# Fitting a minibinder to a pentapeptide repeat protein

The binder covers a patch of neighbouring loops on its target, a pentapeptide repeat-containing protein from Rhodobacterales. Leucines and glycines lie there among glutamates, arginines, tyrosines and small polar residues.

Target sequence: MTPMSPQELRAALTAPFVPGEALDLRARRITGALDLSGQSLCGFDLTGSVFEGRVTLAGATCLGLTWFRDCVFEQGLDGGGAVFGHDLRCDGAEFRGDACLRGAEMRGTCVLDAAVLRQETDLAGAEILSSFSCAATRFHGPVDLAGATLLGGLWAEGAIFQSGVNASDAEVYGRTWLRRITGADDRGGSCHASLMEQITPYGYMWT

Starting minibinder, 73 residues: GNVTKEDIVKMVREFLAEHFSPEDFKDEDNWRRIVRRIAEFLVKILDVDYTEDEVEEIVDTTVKEELEEAAKQ

Modelled complex:
């Protein structure tokens, strides 16, 4: 796995955006804290990379491809208030610290399919034009979706919520898949029932 | 901006096909809310020369056209 300093990565990601292009930055080991706060980022594919330090995208604008597939965030990710012009793909990723996307705006799908989130996951107030997809995702820590808007639906089939989910005032509009959701107590479907009670559904639901 | 009415219609059609079905629009309150929220998002993210009300009307018309096309199939 190729080592890369956070300064080198920041310089690459803040290069001018070119539509239809994405930097091939797969399988990198980022050797320190990466601060991209408030920056405009070009398109990138960081699939399979490891972030040894905290990654901060707070208030950043991700103009292109934003792929963190199969990444490891050893100290977590702070993307509060960030704007993602396309899909945010974190499928298969492991977050060893908190994952914060509070108040983020996603103009595509937020994908956490098969990811493992070991600490808090915060999507409170996030606005997702397409879906929030967390199929088969394992959430060890608490999940906050309070007040989020999921215009394309919630795709959570097989997700595991070990420490609960707060979805108070969350609005879910598109096709929604909640089958096989489990919690710490998987008898009686209490996590599934709790989530159903909290969301305000405006679209078709598969329960 | 360069975003035309035709661009909006195309984006809405693609979004509806991916995330909704005709059943989602049978409840009038859901229908109105979906249309309004789509319009709000489009005005927020696109550089359009339309008001939010004008975009909402475009979205509403597009939904009606898509439902009519679906009924023919």
């Amino acid at each position: 796995m190729t080592p890369m300093s956070p300064q080198e990565l920041r310089a690459a990601l803040t290069a001018p955006f070119v539509p239809g292009e994405a930097l091939d930055l797969r399988a990198r080991r980022i050797t320190g804290a990466l601060d991209l706060s408030g920056q405009s980022l070009c398109g990138f594919d960081l699939t399979g990379s490891v972030f040894e330090g905290r990654v901060t995208l707070a208030g950043a604008t991700c103009l292109g491809l934003t792929w963190f597939r199969d990444c490891v965030f050893e100290q977590g990710l702070d993307g509060g208030g960030a704007v993602f012009g396309h899909d945010l793909r974190c499928d298969g990723a492991e977050f060893r610290g908190d994952a914060c996307l509070r108040g983020a705006e996603m103009r595509g799908t937020c994908v956490l399919d098969a990811a493992v989130l070991r600490q808090e996951t915060d999507l409170a107030g996030a606005e997702i034009l397409s879906s929030f997809s967390c199929a088969a995702t394992r959430f060890h820590g608490p999940v906050d979706l309070a007040g989020a808007t999921l215009l394309g639906g919630l795709w959570a089939e097989g997700a595991i919520f070990q420490s609960g989910v707060n979805a108070s005032d969350a609005e879910v509009y598109g096709r929604t898949w909640l089958r096989r959701i489990t919690g710490a107590d998987d008898r009686g479907g209490s996590c599934h029932a709790s989530l159903m009670e909290q969301i305000t559904p405006y679209g078709y639901m598969w329960t | 901006g360069n975003v035309t009415k035709e661009d909006i219609v195309k984006m809405v059609r693609e979004f509806l096909a991916e995330h909704f079905s005709p059943e989602d629009f049978k409840d009038e309150d859901n229908w109105r809310r979906i249309v309004r929220r789509i319009a709000e998002f489009l005005v927020k993210i696109l550089d359009v020369d339309y008001t939010e009300d004008e975009v909402e009307e475009i979205v509403d018309t597009t939904v009606k056209e898509e439902l009519e096309e679906a009924a023919k199939q």

All structures and effects described here come from computation, and none is measured in the laboratory. Each step alters the parent, meaning the best design so far. Residues numbered above 100 belong to the target, and the rest to the binder.

## 1. L16V+R33I

What follows from L16V in helix 1 together with R33I in helix 3?

Prediction: The pair is predicted to be neutral, and the parent stays. Neither residue at position 16 steadily touches the target. I33 still rests against target Y202 but lacks arginine's hydrogen bond to it and salt bridge to E171. New contacts, including a salt bridge from binder R37 to E127, may compensate.

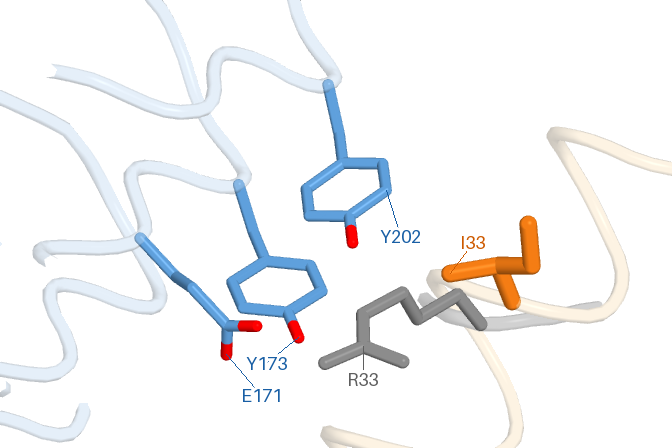
R33I near target E171, Y173 and Y202, with the old side chain gray, the new one orange and target residues blue. The close-ups each come from a single predicted structure, whose polar contacts are dashed; some don't hold up in repeat predictions, and the text doesn't count them.

## 2. F20N+R37Q

Suppose amides enter a loop and helix 3, through F20N+R37Q?

Prediction: This is expected to reduce affinity, so it is dropped. The parent's F20 lies against target Y173 and G174, while R37 pairs with E171 and hydrogen-bonds to T149. The variant cannot be placed reliably; losing the ring, the charge or both could be responsible.

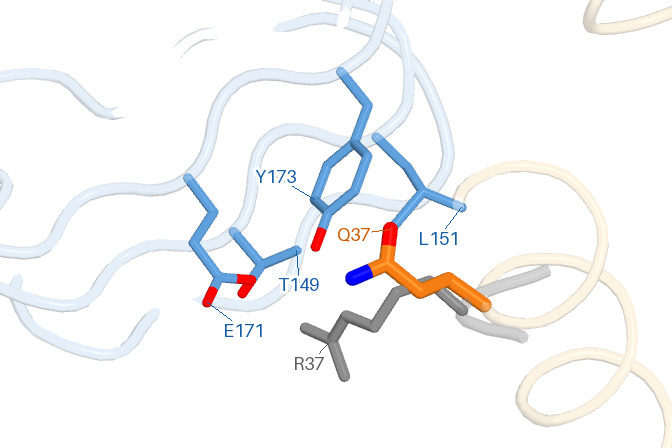
R37Q, laid onto the parent's pose, with target T149, L151, E171 and Y173.

## 3. I45M

How does I45M, at the end of helix 3, fare?

Prediction: It is predicted to be beneficial and is carried forward. Isoleucine touches only target R107, whereas methionine also reaches E105, E127 and L129, and its backbone hydrogen-bonds to R107. A longer, unbranched chain probably fits this surface more fully.

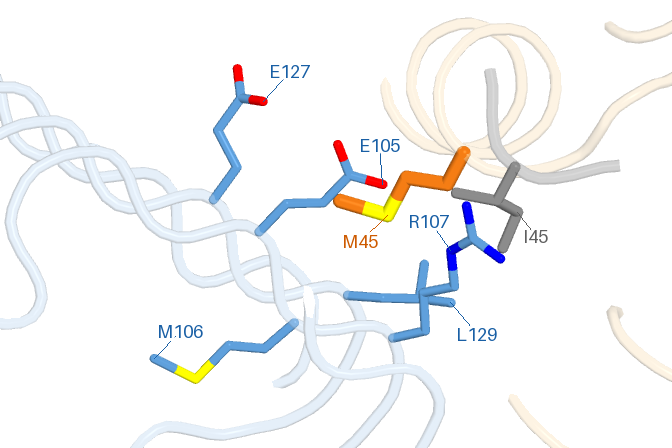
I45M among target E105, R107, E127 and L129.

## 4. F15M+H19L+F41G

What if F15M and H19L in helix 1 accompany F41G in helix 3?

Prediction: The combination is predicted to be severely damaging and is discarded. In the parent, both phenylalanines touch target L151, and H19 hydrogen-bonds to S131 and the G152 backbone. No dependable arrangement emerges for the variant. It gives up aromatic surface and a polar side chain together, so blame cannot be divided.

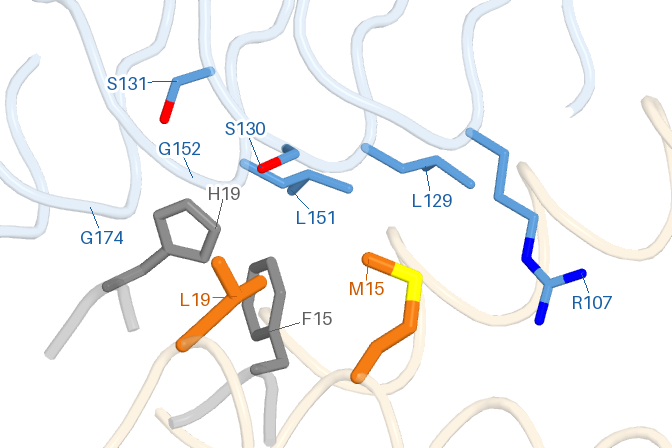
H19L and F15M near target L129, S130, S131, L151 and G152.

## 5. S21E+D24Q

What comes of moving a negative charge, with S21E in the loop and D24Q in helix 2?

Prediction: Together they are expected to enhance affinity, and both join the parent. S21 only grazes target R175, but E21 forms a salt bridge with it and leans on Y204. Q24 trades aspartate's hydrogen bond to the Y204 backbone for bonds to the backbones of Y173 and Y202. Extra reach may help at either position.

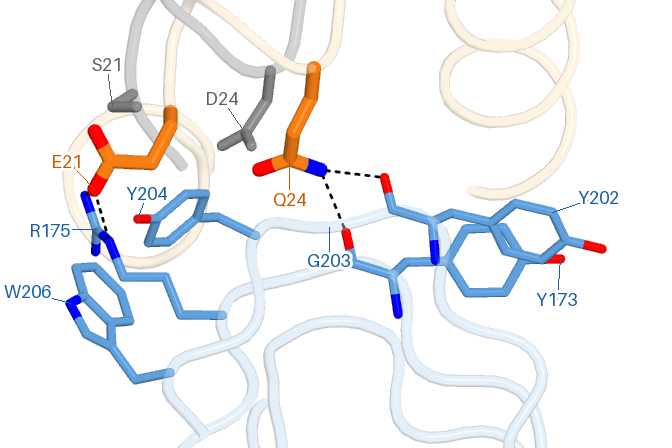
D24Q and S21E with target Y173, R175, Y202 and Y204.

## 6. I38F

What does an aromatic ring do midway along helix 3, as I38F?

Prediction: This substitution is predicted to be deleterious, leaving the parent unchanged. Either side chain touches target L151, but binder F41 now loses E127, M45 loses L129, and Q24 loses its hydrogen bond to Y202. The ring may displace its neighbours in this parent.

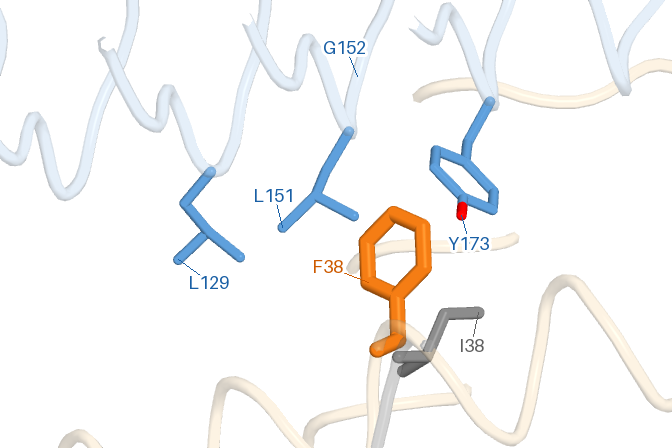
I38F beside target L129, L151, G152 and Y173.

## 7. Q24T

Does shortening a helix 2 side chain, through Q24T, matter?

Prediction: Threonine is predicted to be tolerated, without gain, so Q24 remains. T24 merely brushes target Y202, G203 and Y204, and glutamine's hydrogen bonds disappear. Those bonds apparently add little, which hints, without proof, that E21 matters more in step 5.

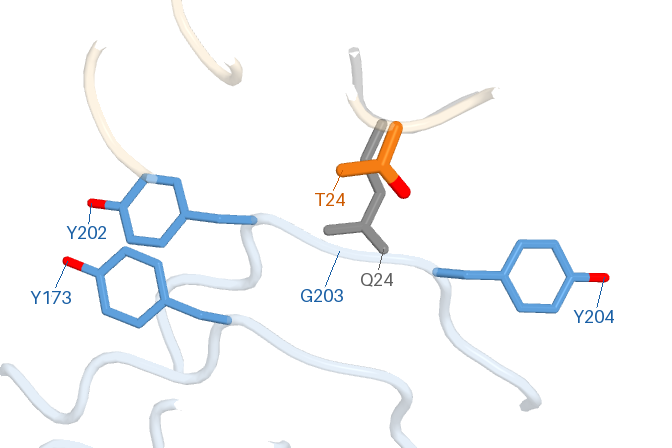
Q24T near target Y173, Y202, G203 and Y204.

## 8. N30F+R37E

How does the interface respond to N30F+R37E, both in helix 3?

Prediction: The pair is expected to reduce affinity sharply and is not kept. F30 touches target Y202 but forfeits asparagine's hydrogen bond to its backbone. E37 retains L151 while losing arginine's contacts with T149, Y173 and E171. A carboxylate near target glutamates is a plausible cause, though it is not tested alone.

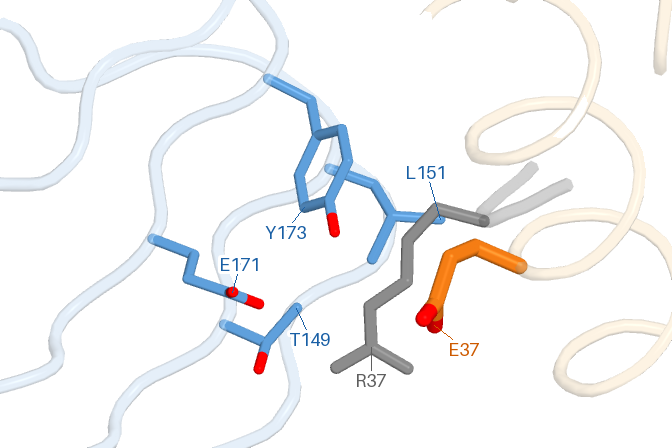
R37E with target T149, L151, E171 and Y173.

## 9. R37E+M45V

And if R37E comes instead with M45V, farther along that helix?

Prediction: This pairing is predicted to be strongly deleterious, and the parent stands. The variant's position on the target is uncertain. Charge reversal would remove the salt bridge to target E171, and valine is probably too short to span E105, R107, E127 and L129 as methionine does.

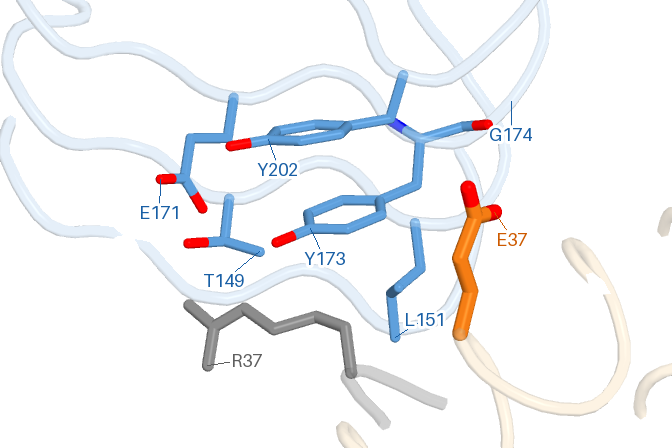
R37E near target T149, L151, E171, Y173 and Y202.

## 10. F15W+N30D+R37G

What about F15W in helix 1, with N30D and R37G in helix 3?

Prediction: The trio is predicted to be highly damaging and is set aside. The parent's F15 covers target L129, L151 and G152, N30 bonds to the Y202 backbone, and R37 pairs with E171. Without a trustworthy model of the variant, we can only suspect the missing arginine, a helix loosened by glycine, tryptophan's bulk or aspartate's charge.

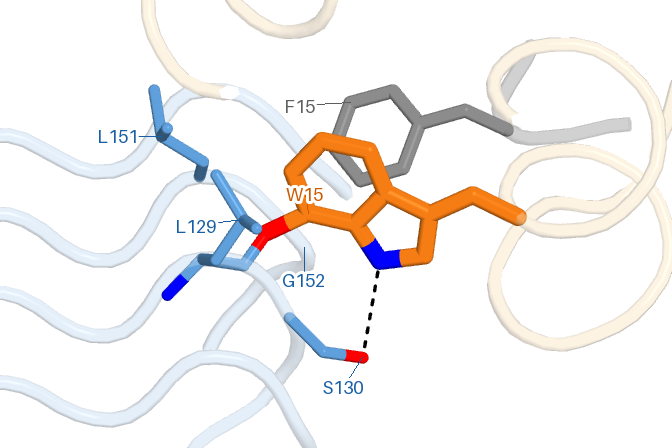
F15W beside target L129, S130, L151 and G152.

## 11. F41L

What happens when F41L replaces a ring in helix 3 with an aliphatic chain?

Prediction: Leucine is predicted to be advantageous and enters the parent. It keeps phenylalanine's contacts with target E127, L129 and L151 but releases T149, against which binder R37 now settles. H19 also gains a hydrogen bond to S130. A smaller hydrophobic residue may let its neighbours seat better.

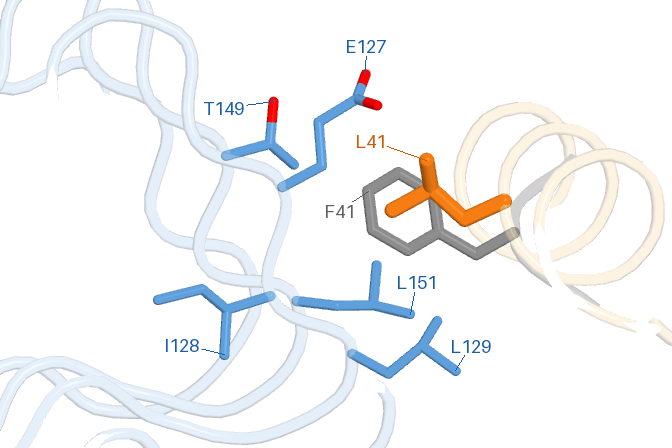
F41L among target E127, L129, T149 and L151.

## 12. F15L+L41M+M45K

Where does F15L in helix 1 lead, combined with L41M and M45K in helix 3?

Prediction: These substitutions are expected to reduce affinity greatly, and none is retained. The contacts do not readily explain this: L15 keeps target L151, M41 adds T149, and K45 forms salt bridges with E105 and E127. However, binder R37 loses its bridge to E127 and K44 its bridge to E105, so the new lysine may simply compete for the same partners.

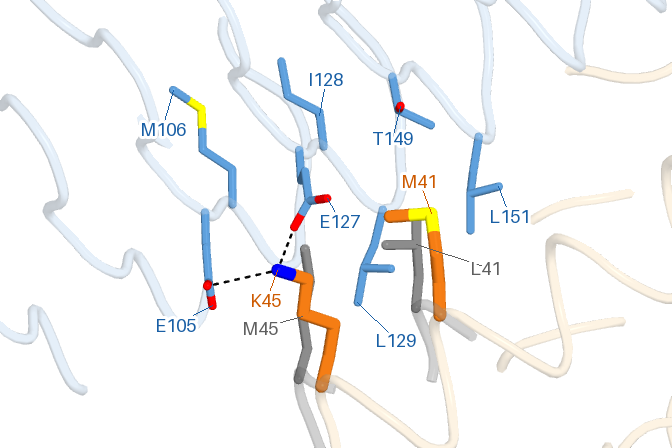
M45K and L41M with target E105, E127, L129, T149 and L151.

## 13. F15H+I38F+L46F

How do F15H in helix 1, I38F in helix 3 and L46F in the following loop act together?

Prediction: The set is predicted to be beneficial, and all three are carried forward. H15 still touches target L151 and adds a hydrogen bond to its backbone. F46 adds L129 to leucine's contact with R107, while F38 stays against L151. Since I38F alone is unfavorable in step 6, its companions may outweigh it, or the smaller L41 may now leave it room.

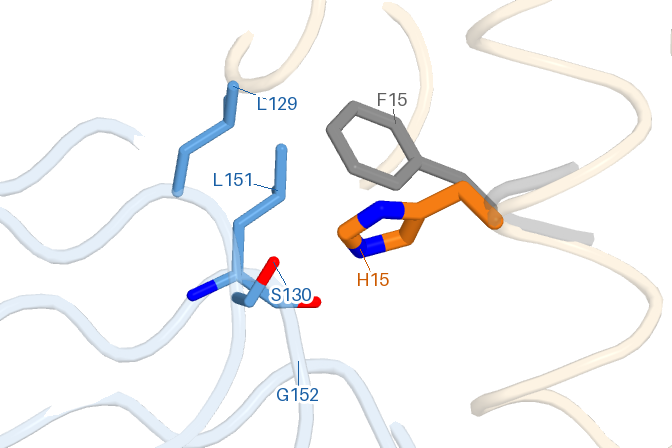
F15H near target L129, S130, L151 and G152.

## 14. M45D

What does a short, acidic side chain do at the end of helix 3, as M45D?

Prediction: Aspartate is predicted to be very damaging, so methionine stays. D45 keeps the contact and backbone hydrogen bond with target R107, but loses L129 and brings negative charge close to E105 and E127. Repulsion and lost nonpolar contact probably both contribute.

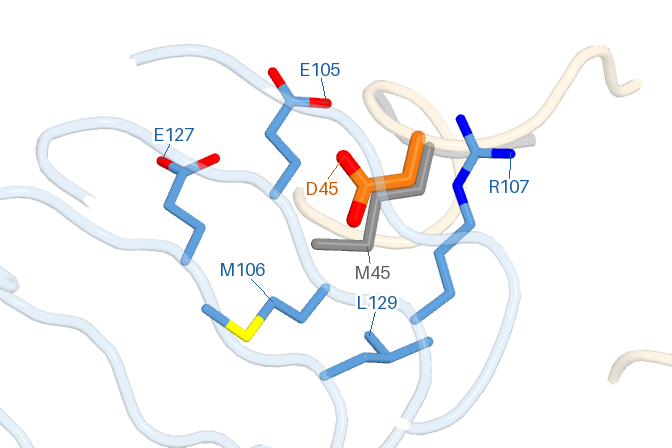
M45D among target E105, R107, E127 and L129.

## 15. R37K

What changes when R37K exchanges one positive side chain for another in helix 3?

Prediction: The exchange is predicted to be neutral, and R37 is kept. Lysine still lies along target T149, L151 and Y173, without arginine's salt bridge to E127 or hydrogen bond to T149. A long, positive side chain seems to matter more than those particular bonds.

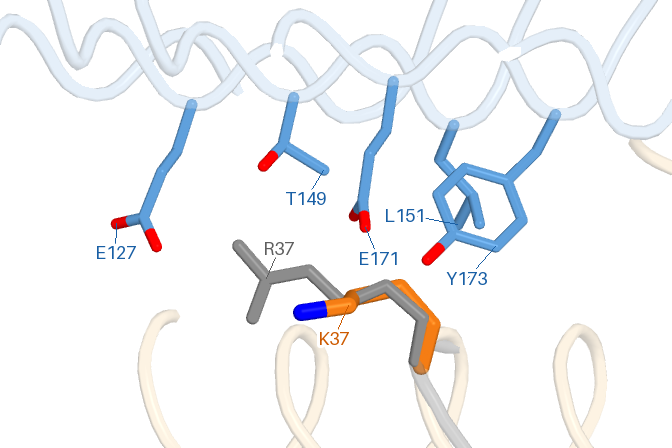
R37K with target E127, T149, L151, E171 and Y173.

## What this target wants

The best design carries F15H+S21E+D24Q+I38F+F41L+I45M+L46F, a combination expected to enhance affinity greatly over the start, with a confidently modelled interface.

Final sequence: GNVTKEDIVKMVREHLAEHFEPEQFKDEDNWRRIVRRFAELLVKMFDVDYTEDEVEEIVDTTVKEELEEAAKQ

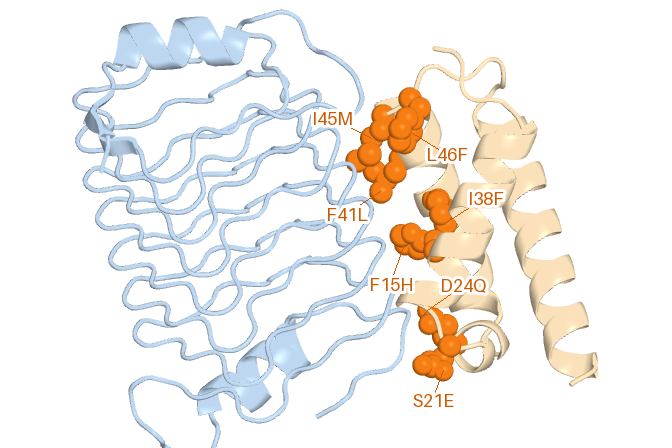
The final complex, with the target pale blue, the binder pale orange and side chains that differ from the start as orange spheres.

The predictions favor nonpolar cover for target L129 and L151, with leucine over phenylalanine at binder position 41 and a long, uncharged methionine at 45. At 37 they favor arginine or lysine, stretched across T149, L151 and Y173.

Along the binder's first helix and loop, the favored design keeps H19 near target S131 and F20 against Y173, and offers E21 to R175. E21, H15, F38 and F46 are supported only as members of combinations, while positions 24 and 33 appear more forgiving.

The clearest thing to avoid is aspartate at 45, beside target E105 and E127. Combined substitutions also caution against lysine or valine there, against removing the positive charge at 37, and against glycine on the contact face of helix 3. A new salt bridge does not by itself ensure better predicted affinity, particularly when its partner is already engaged.